Client: The target is a bacterial Rieske domain-containing protein: MSLNQWTKVAAVEDVPEGEMIGVSAGQVKICLARIKGKYYAMNDICSHFATRLSGGELYPDQLEVECPLHDSRFSLVDGSPHEVPAEECVDVYAVKVEGEEILVGPREPRADSD

The starting antibody Fv, numbered sequentially along each chain, is: VH: EVKLEESGGGLVQPGGSMKLSCAASGFRSEDYSMDWVRQSPEKGLEWVAEIRPKQNGGAIHYAESVKGRFTVSRDDSKSSVYLQMNSLRAEDTGIYYCSGKREIYWGQGTLVTVSA VL: QVVLTQSPGIMSASPGEKVTITCSASSSVYDIYWFQQKPGTSPKLWIYSDPGLFSGVPARFRGSGSGTSYSLTISRMEAEDAATYYCQQKSVRTSTFGGGTKLEIK

This is the structural model for those sequences.
């Protein structure tokens, strides 16, 4: 499910290092993770059983989230499935921090800053 | 086969102490949150405590009703979780469940009765 | 701390009736989880908020809602649905359950 604007979803203090939480941007449910000071956001809904990825496990070194029901893993970077045959990618979103607020927004097709 | 088995419950006087144990098998319990949830006829289900995996910082959280009196811990080498309960009160009476993987797995519970 | 208020506390329904159980939160929550418990057994994670069903849950069950207002609906009551249902919210620091709704078959 895509986003069409930047939305505040949490304060920086709401997301401990090495943890993830579920947050909402309007009706979109988002898995928001913090790893080594960087933030990652992906859709929180696993496509097969409507489980919440934020209720699974975060693997910080691999930048992956494990689905609690299937043990499938998804990349926080691009949403691609890892580890087992998963059928679909999960949508990922852009994240920025302004002051002490975390905002999520639409993924830019080209965030190239060579 | 996933199994969570609680033990250590029984009768205790108000102000007393008790330690509950939960032994996990059939899954990698060290990878997941483990929780204690209690149940009484008067209050129904009541979340008591959570202990997060070490790989995610190992945070511990308590319900306000038990904070300062109860201590949760885990020993991943034994696939076990513990609940040390001190300064027990009559309202702590209930069945204490161990749960894992965000309440997907549940044990059978162990009865704690706090009565004079 | 978020307080969940379930309504009704006890209800009866005849086979085939539609059943609705509500869960009201004292402040907005991310999601609501529903548990089913039968006498002498441990609770079972039953459904997430809409549209999530947990494995093995009959399609006649549905969760719905957002913000502070959530419900569990059974489209057609069956005898096996008689149980106590609990709603739960989870946050990073705490979790709370509703007081439960005992659903009986008429």
């Amino acid at each position: 499910m895509s986003l069409n604007q930047w939305t505040k979803v949490a304060a920086v203090e709401d997301v401990p290092e090495g943890e993830m939480i579920g947050v909402s941007a309007g009706q979109v449910k988002i898995c928001l993770a913090r790893i080594k000071g960087k933030y990652y956001a992906m859709n929180d809904i696993c496509s097969h059983f409507a489980t919440r990825l934020s209720g699974g496990e975060l693997y910080p070194d691999q930048l992956e989230v494990e689905c609690p029901l299937h043990d499938s893993r998804f990349s926080l970077v691009d949403g691609s499935p890892h580890e087992v045959p998963a059928e679909e990618c999960v949508d990922v979103y852009a994240v920025k921090v302004e002051g002490e607020e975390i905002l999520v927004g639409p993924r830019e097709p080209r965030a190239d800053s060579d | 086969e996933v199994k969570l088995e609680e033990s250590g419950g029984g009768l205790v006087q108000p102000g007393g102490s008790m330690k509950l144990s939960c032994a996990a098998s059939g899954f990698r319990s060290e990878d997941y949150s483990m929780d204690w949830v209690r149940q009484s006829p008067e209050k129904g289900l009541e979340w008591v405590a959570e202990i997060r995996p070490k790989q995610n910082g190992g945070a511990i959280h308590y319900a306000e009703s038990v904070k300062g009196r109860f201590t949760v811990s885990r020993d991943d080498s034994k696939s076990s979780v513990y609940l040390q309960m001190n300064s027990l009160r009559a309202e702590d009476t209930g069945i204490y469940y161990c749960s894992g993987k965000r309440e997907i797995y549940w044990g059978q519970g162990t009865l704690v009765t706090v009565s004079a | 701390q978020v307080v969940l208020t379930q309504s009704p506390g006890i209800m009866s329904a005849s086979p085939g009736e539609k059943v609705t159980i509500t869960c009201s939160a004292s402040s907005s929550v991310y999601d609501i989880y529903w548990f089913q418990q039968k006498p002498g057994t441990s609770p079972k994670l039953w459904i997430y908020s809409d549209p999530g069903l947990f494995s093995g849950v009959p399609a006649r069950f549905r969760g719905s809602g957002s913000g502070t207002s959530y419900s569990l609906t059974i489209s057609r009551m069956e005898a096996e649905d008689a149980a106590t249902y609990y709603c739960q919210q989870k946050s990073v620091r705490t979790s709370t359950f509703g007081g439960g709704t005992k659903l009986e078959i008429k």

Consultant: All structures and binding effects here are predictions from modelled interfaces, not measurements.

Client: The first candidate combines H:Y32W, L:Y30R and L:F54M. Heavy-chain H:Y32 hydrogen-bonds to target E66, light-chain L:Y30 to K29 and D44, and L:F54 touches L69. What happens?

Consultant: It is predicted to be severely damaging, with no reliable binding arrangement. Losing both tyrosine hydroxyls may matter, though no substitution is isolated.

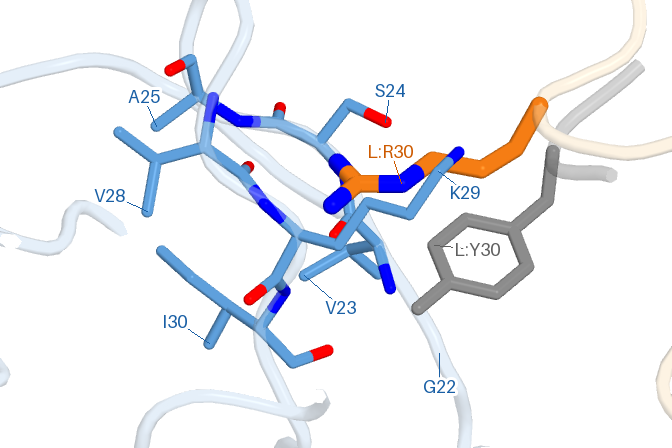
L:Y30R overlaid on the earlier pose near G22, V23 and K29, with the old side chain gray, the new orange and target residues blue. Throughout, dashed lines are the polar contacts of just the one model drawn; a bond that most other predictions lack is treated as absent in the text.

Client: Unprefixed residues are the target's, then. What about H:K101F with L:F54T? The CDR-H3 lysine pairs with D71 and touches P68, while L:F54 meets L69.

Consultant: That pair is predicted to be strongly deleterious, and its placement is uncertain. Phenylalanine cannot form the salt bridge, and threonine offers L69 less hydrophobic surface.

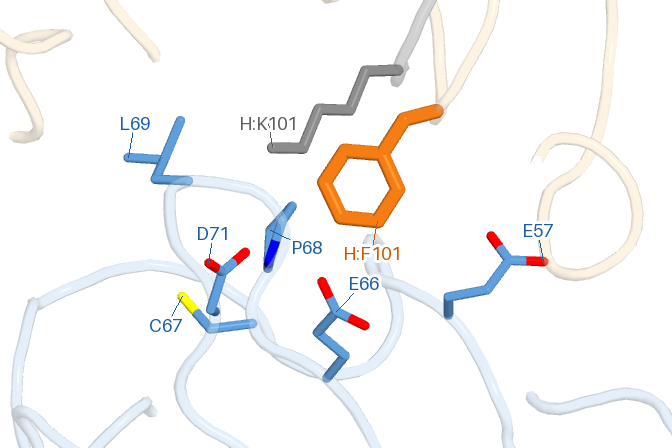
H:K101F beside P68, L69 and D71.

Client: And L:Y30F, L:D50Y and L:P51R? The CDR-L1 tyrosine lies against G22, V23 and K29, while the CDR-L2 residues graze R52 and A50, respectively.

Consultant: These are predicted to be very damaging, leaving no dependable model. Phenylalanine lacks the hydroxyl for D44, but crowding in CDR-L2 could also contribute.

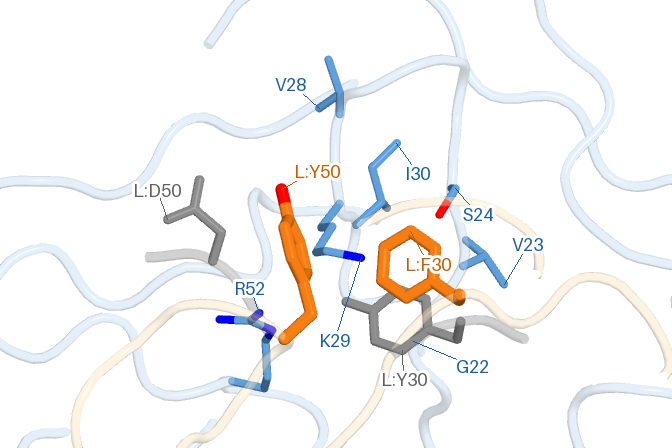
L:Y30F and L:D50Y overlaid on the earlier pose near V23, K29 and R52.

Client: H:N56, in CDR-H2, hydrogen-bonds to the G18 and L58 backbones, whereas L:S91 has no persistent partner. How do H:N56Q and L:S91N fare?

Consultant: They are predicted to be neutral, so the start remains the running best. Glutamine keeps the L58 bond and exchanges G18 for E57, plausibly an even trade. L:N91 stays unengaged.

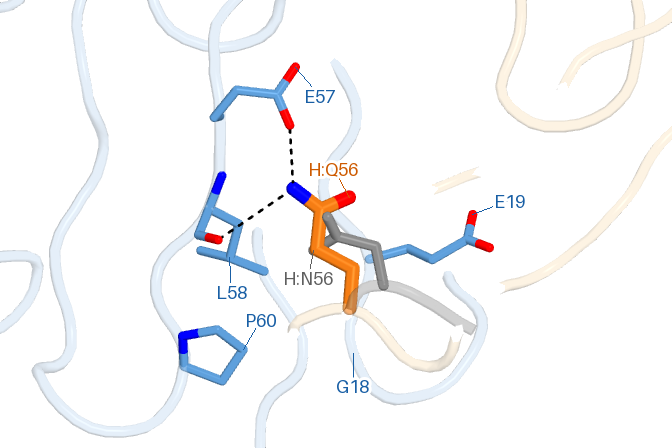
H:N56Q among G18, E57 and L58.

Client: Suppose that same asparagine changes through H:N56D, alongside L:D31E, where the aspartate pairs with R52?

Consultant: The combination is predicted to be deleterious. L:E31 preserves the salt bridge, but H:D56 loses its backbone bonds and sits near negatively charged E57. Repulsion is a likely cause.

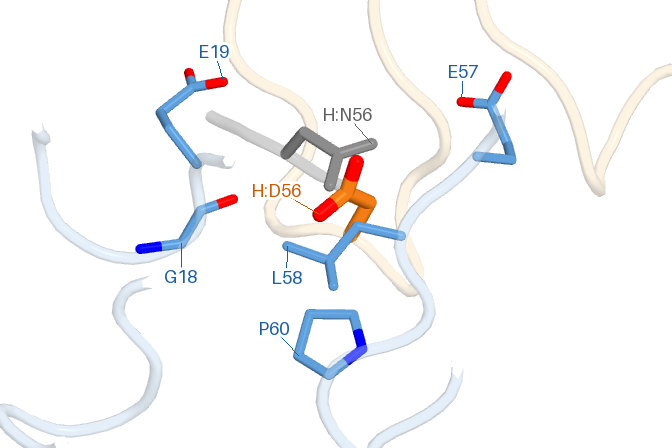
H:N56D near E19, E57 and L58.

Client: Next are L:Y48T, L:S49W and L:D50E. Framework residue L:Y48 hydrogen-bonds to T51, and the others brush R52.

Consultant: This candidate is predicted to be damaging. Tryptophan rests against T51 and R52, but threonine hardly reaches the target and glutamate finds no stable partner. The added surface apparently fails to compensate.

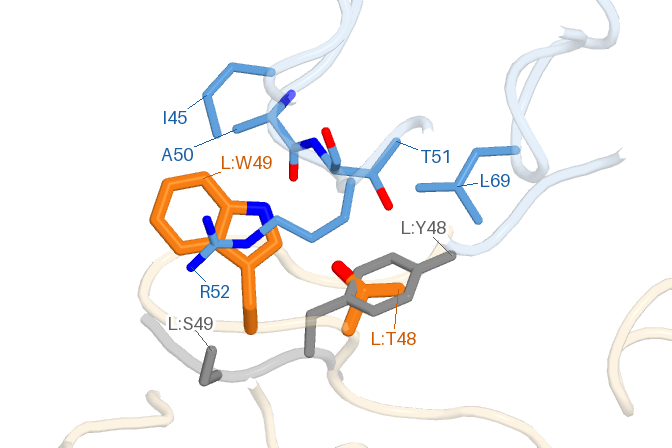
L:S49W and L:Y48T near T51 and R52, with the old binder overlaid on the new pose.

Client: What of H:D31N with H:N56R? The aspartate skims E57 and Y59, and the asparagine holds the G18 and L58 backbones.

Consultant: They are predicted to be beneficial, and both carry forward in a new running best. H:R56 keeps the G18 bond, forms salt bridges with E19 and E57, and lies along L58 and P60. H:N31 settles against Y59. Adding positive charge and removing negative charge probably both suit this acidic patch.

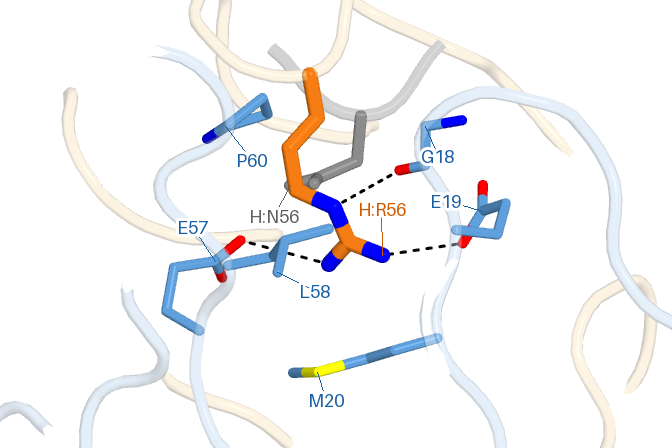
H:N56R among G18, E19, E57 and P60.

Client: On that background, how about H:Q55V and L:G52P? The glutamine now contacts Y59 and P60, and the glycine grazes A50.

Consultant: The result is predicted to be strongly deleterious. Neither replacement keeps a lasting contact, and H:R56 loses its G18 bond. Valine may be too short, or proline may distort CDR-L2.

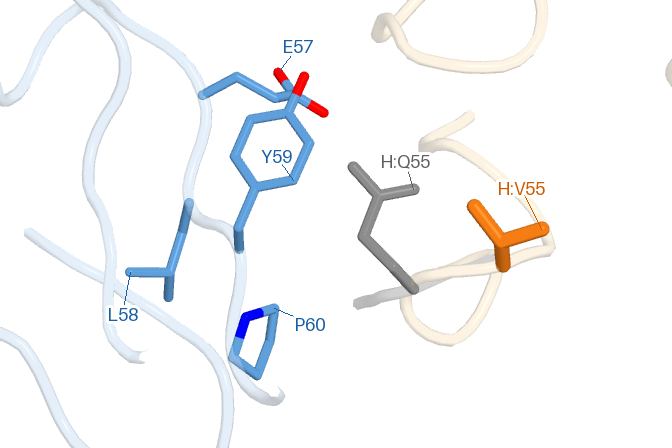
H:Q55V near Y59 and P60.

Client: H:S33 bonds to E57 through the backbone, and H:R56 bridges E19 and E57. What do H:S33Y and H:R56K do?

Consultant: They are predicted to be severely damaging, and the complex cannot be modelled reliably. Tyrosine might crowd the site, while lysine offers fewer hydrogen-bond donors than arginine.

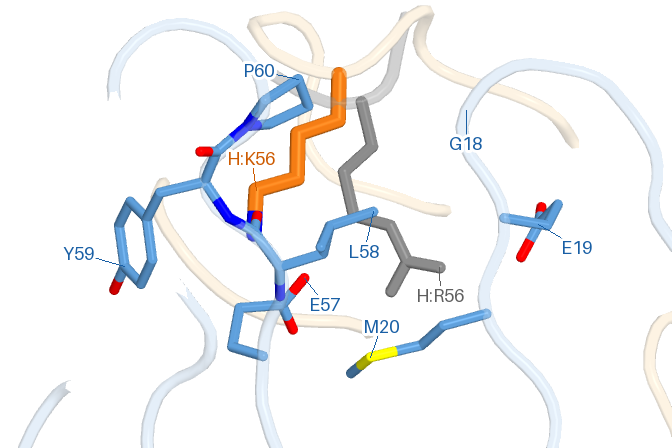
H:R56K overlaid on the earlier pose near G18, E19 and E57.

Client: Consider H:Y32H, H:R52K and L:Y30W. The original residues bond to E66, E19 and D44, respectively.

Consultant: This set is predicted to be highly deleterious. Lysine still pairs with E19, and tryptophan covers G22, V23, K29 and R52. However, the E66 and D44 hydrogen bonds vanish, suggesting that a ring alone is insufficient.

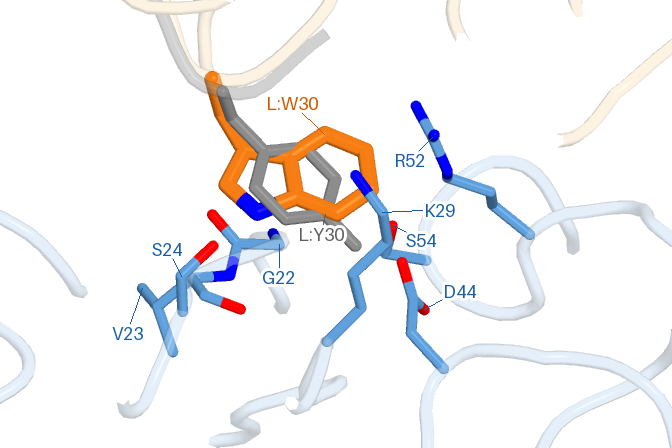
L:Y30W beside V23, K29, D44 and R52.

Client: And H:Q55I with L:Y48W, replacing the glutamine against Y59 and P60 and the tyrosine bonded to T51?

Consultant: Those are predicted to be damaging. Tryptophan spreads across T51, R52 and P68 without the hydrogen bond. Isoleucine retains only Y59, so branched side chains may fit this spot poorly.

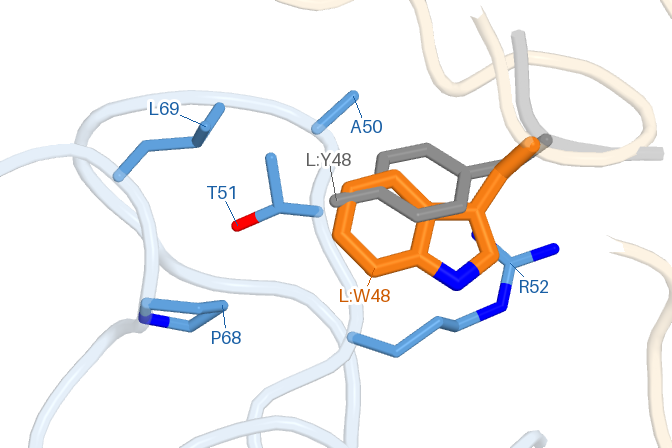
L:Y48W near T51, R52 and P68.

Client: How about H:N31E, H:S33A and L:G52N? Beforehand, these positions touch Y59, bond to E57 and brush A50, respectively.

Consultant: The trio is predicted to be tolerated, without displacing the running best. Glutamate bonds to Y59 and pairs with R73, perhaps offsetting the lost H:S33 bond to E57 and L:Y48 bond to T51. L:N52 still only brushes A50.

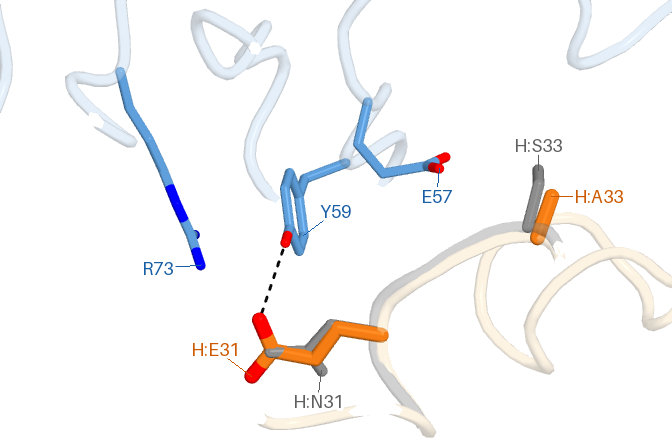
H:N31E and H:S33A near E57, Y59 and R73.

Client: Take H:R56K, H:I104H and L:Y48M. The arginine engages G18, E19 and E57, the isoleucine P68, and the tyrosine T51.

Consultant: Together they are predicted to be deleterious. Histidine still meets P68, and methionine touches T51 and R52. Lysine holds E57 and the L58 backbone but loses G18 and E19, hinting that charge alone cannot replace arginine's reach.

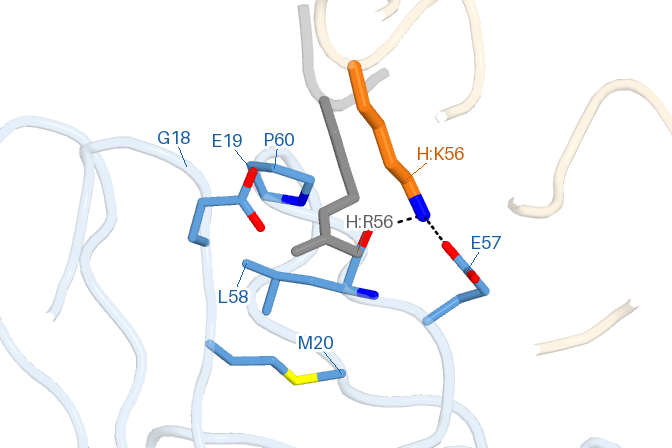
H:R56K among E19, E57 and L58.

Client: What follows from H:Y32V, H:S33R and L:D31Y, whose original residues bond to E66, E57 and R52, respectively?

Consultant: The candidate is predicted to be very damaging, with no trustworthy arrangement. Valine cannot hydrogen-bond through its side chain, and tyrosine cannot form the R52 salt bridge, so either could contribute.

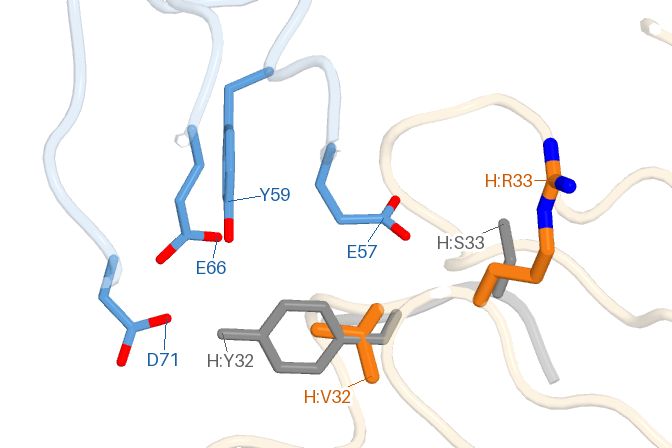
H:Y32V and H:S33R near E57 and E66.

Client: Now H:Y32N, L:Y30L and L:R93G. The tyrosines bond to E66 and D44, while the CDR-L3 arginine skims E13 and P16.

Consultant: These are predicted to be strongly deleterious. Asparagine and leucine make only glancing contacts, and glycine nothing steady. The smaller side chains probably cannot span the gaps the tyrosines fill.

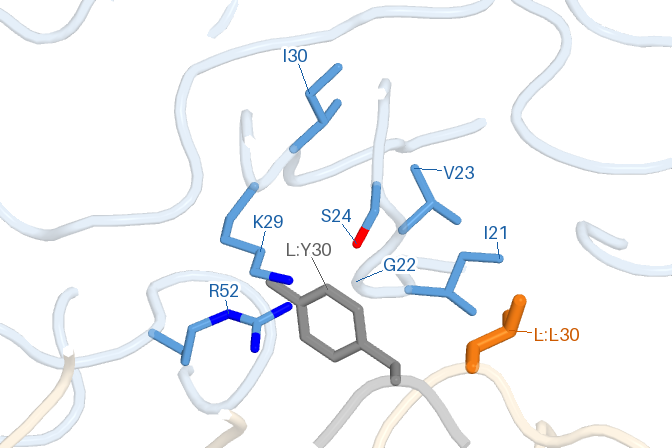
L:Y30L near G22, V23 and K29.

Client: And H:R102Y, L:Y48G and L:D50E? The arginine lies against G55, the tyrosine bonds to T51, and the aspartate has a backbone bond with R52.

Consultant: This is predicted to be damaging. H:Y102 reaches G56, E57 and P68, and L:E50 pairs with R52. Yet L:G48 disengages, H:R56 loses G18 and H:I104 loses P68, which may outweigh those gains.

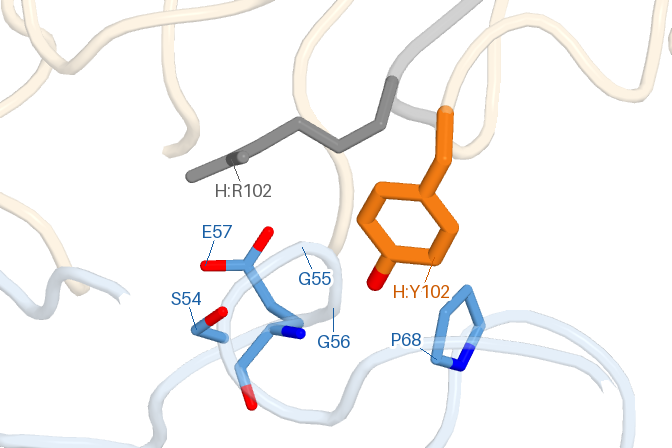
H:R102Y beside G56, E57 and P68.

Client: What about H:N31G, H:R56L and L:Y30F, replacing residues that touch Y59, bridge E19 and E57, and bond to D44, respectively?

Consultant: They are predicted to be severely deleterious, and no placement is convincing. Leucine removes the charge and phenylalanine the hydroxyl, plausibly weakening two separate anchors.

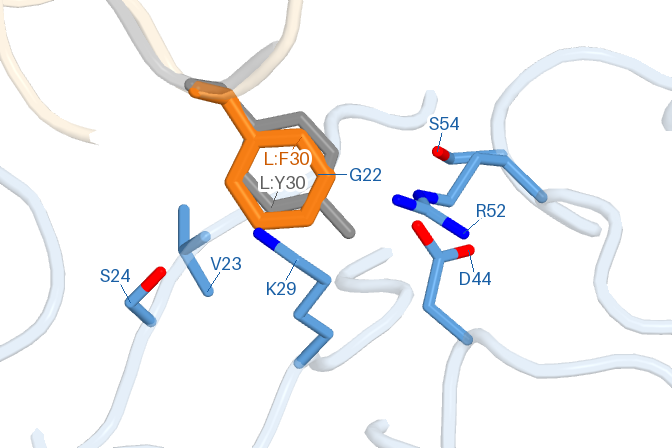
L:Y30F overlaid on the earlier pose near V23, K29 and D44.

Client: Then H:I104L, L:G52T and L:R93Y? The isoleucine rests against P68, the glycine grazes A50, and the arginine skims E13 and P16.

Consultant: This candidate is predicted to be advantageous and becomes the running best. L:Y93 lies against P16, and L:Y30 and L:D31 close in on R52. Leucine and threonine make only faint contacts, while L:Y48 leaves T51 and H:S33 loses its E57 bond. Ring contact with proline may help, but the contacts do not fully explain the gain.

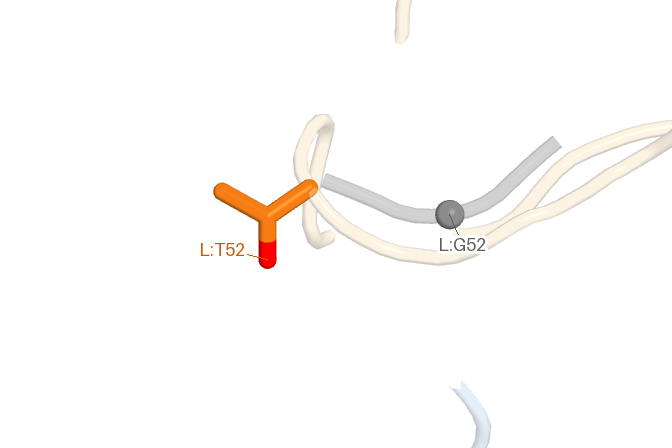
L:G52T, with the old binder overlaid on the new pose and no target residue close enough to draw.

Client: Which design is best overall?

Consultant: That one, carrying H:D31N, H:N56R, H:I104L, L:G52T and L:R93Y. It is predicted to improve on the start, with a confidently modelled interface: VH: EVKLEESGGGLVQPGGSMKLSCAASGFRSENYSMDWVRQSPEKGLEWVAEIRPKQRGGAIHYAESVKGRFTVSRDDSKSSVYLQMNSLRAEDTGIYYCSGKRELYWGQGTLVTVSA VL: QVVLTQSPGIMSASPGEKVTITCSASSSVYDIYWFQQKPGTSPKLWIYSDPTLFSGVPARFRGSGSGTSYSLTISRMEAEDAATYYCQQKSVYTSTFGGGTKLEIK

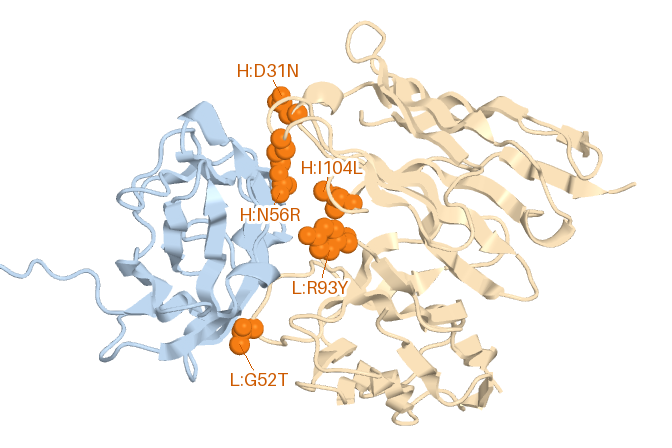
The final complex, with the target pale blue, the binder pale orange and side chains differing from the start as orange spheres.

Client: So what does this target want from a binder?

Consultant: The predictions favor complementary charges: H:R56 between E19 and E57, H:R52 against E19, H:K101 against D71, and L:D31 and L:D50 around the target's R52. They also favor tyrosines at H:32 and L:30, combining ring contact with hydrogen bonds to E66 and D44. H:Q55 covers Y59 and P60, while L:V92 and L:Y93 give P16 nonpolar surface.

Avoid replacing H:Y32 or L:Y30, even with other aromatics, or putting aspartate, leucine or lysine at H:56 or branched residues at H:55. Candidates replacing L:Y48 also fare worse, although its T51 bond appears dispensable. Every candidate changes several residues, so these individual preferences remain inferences.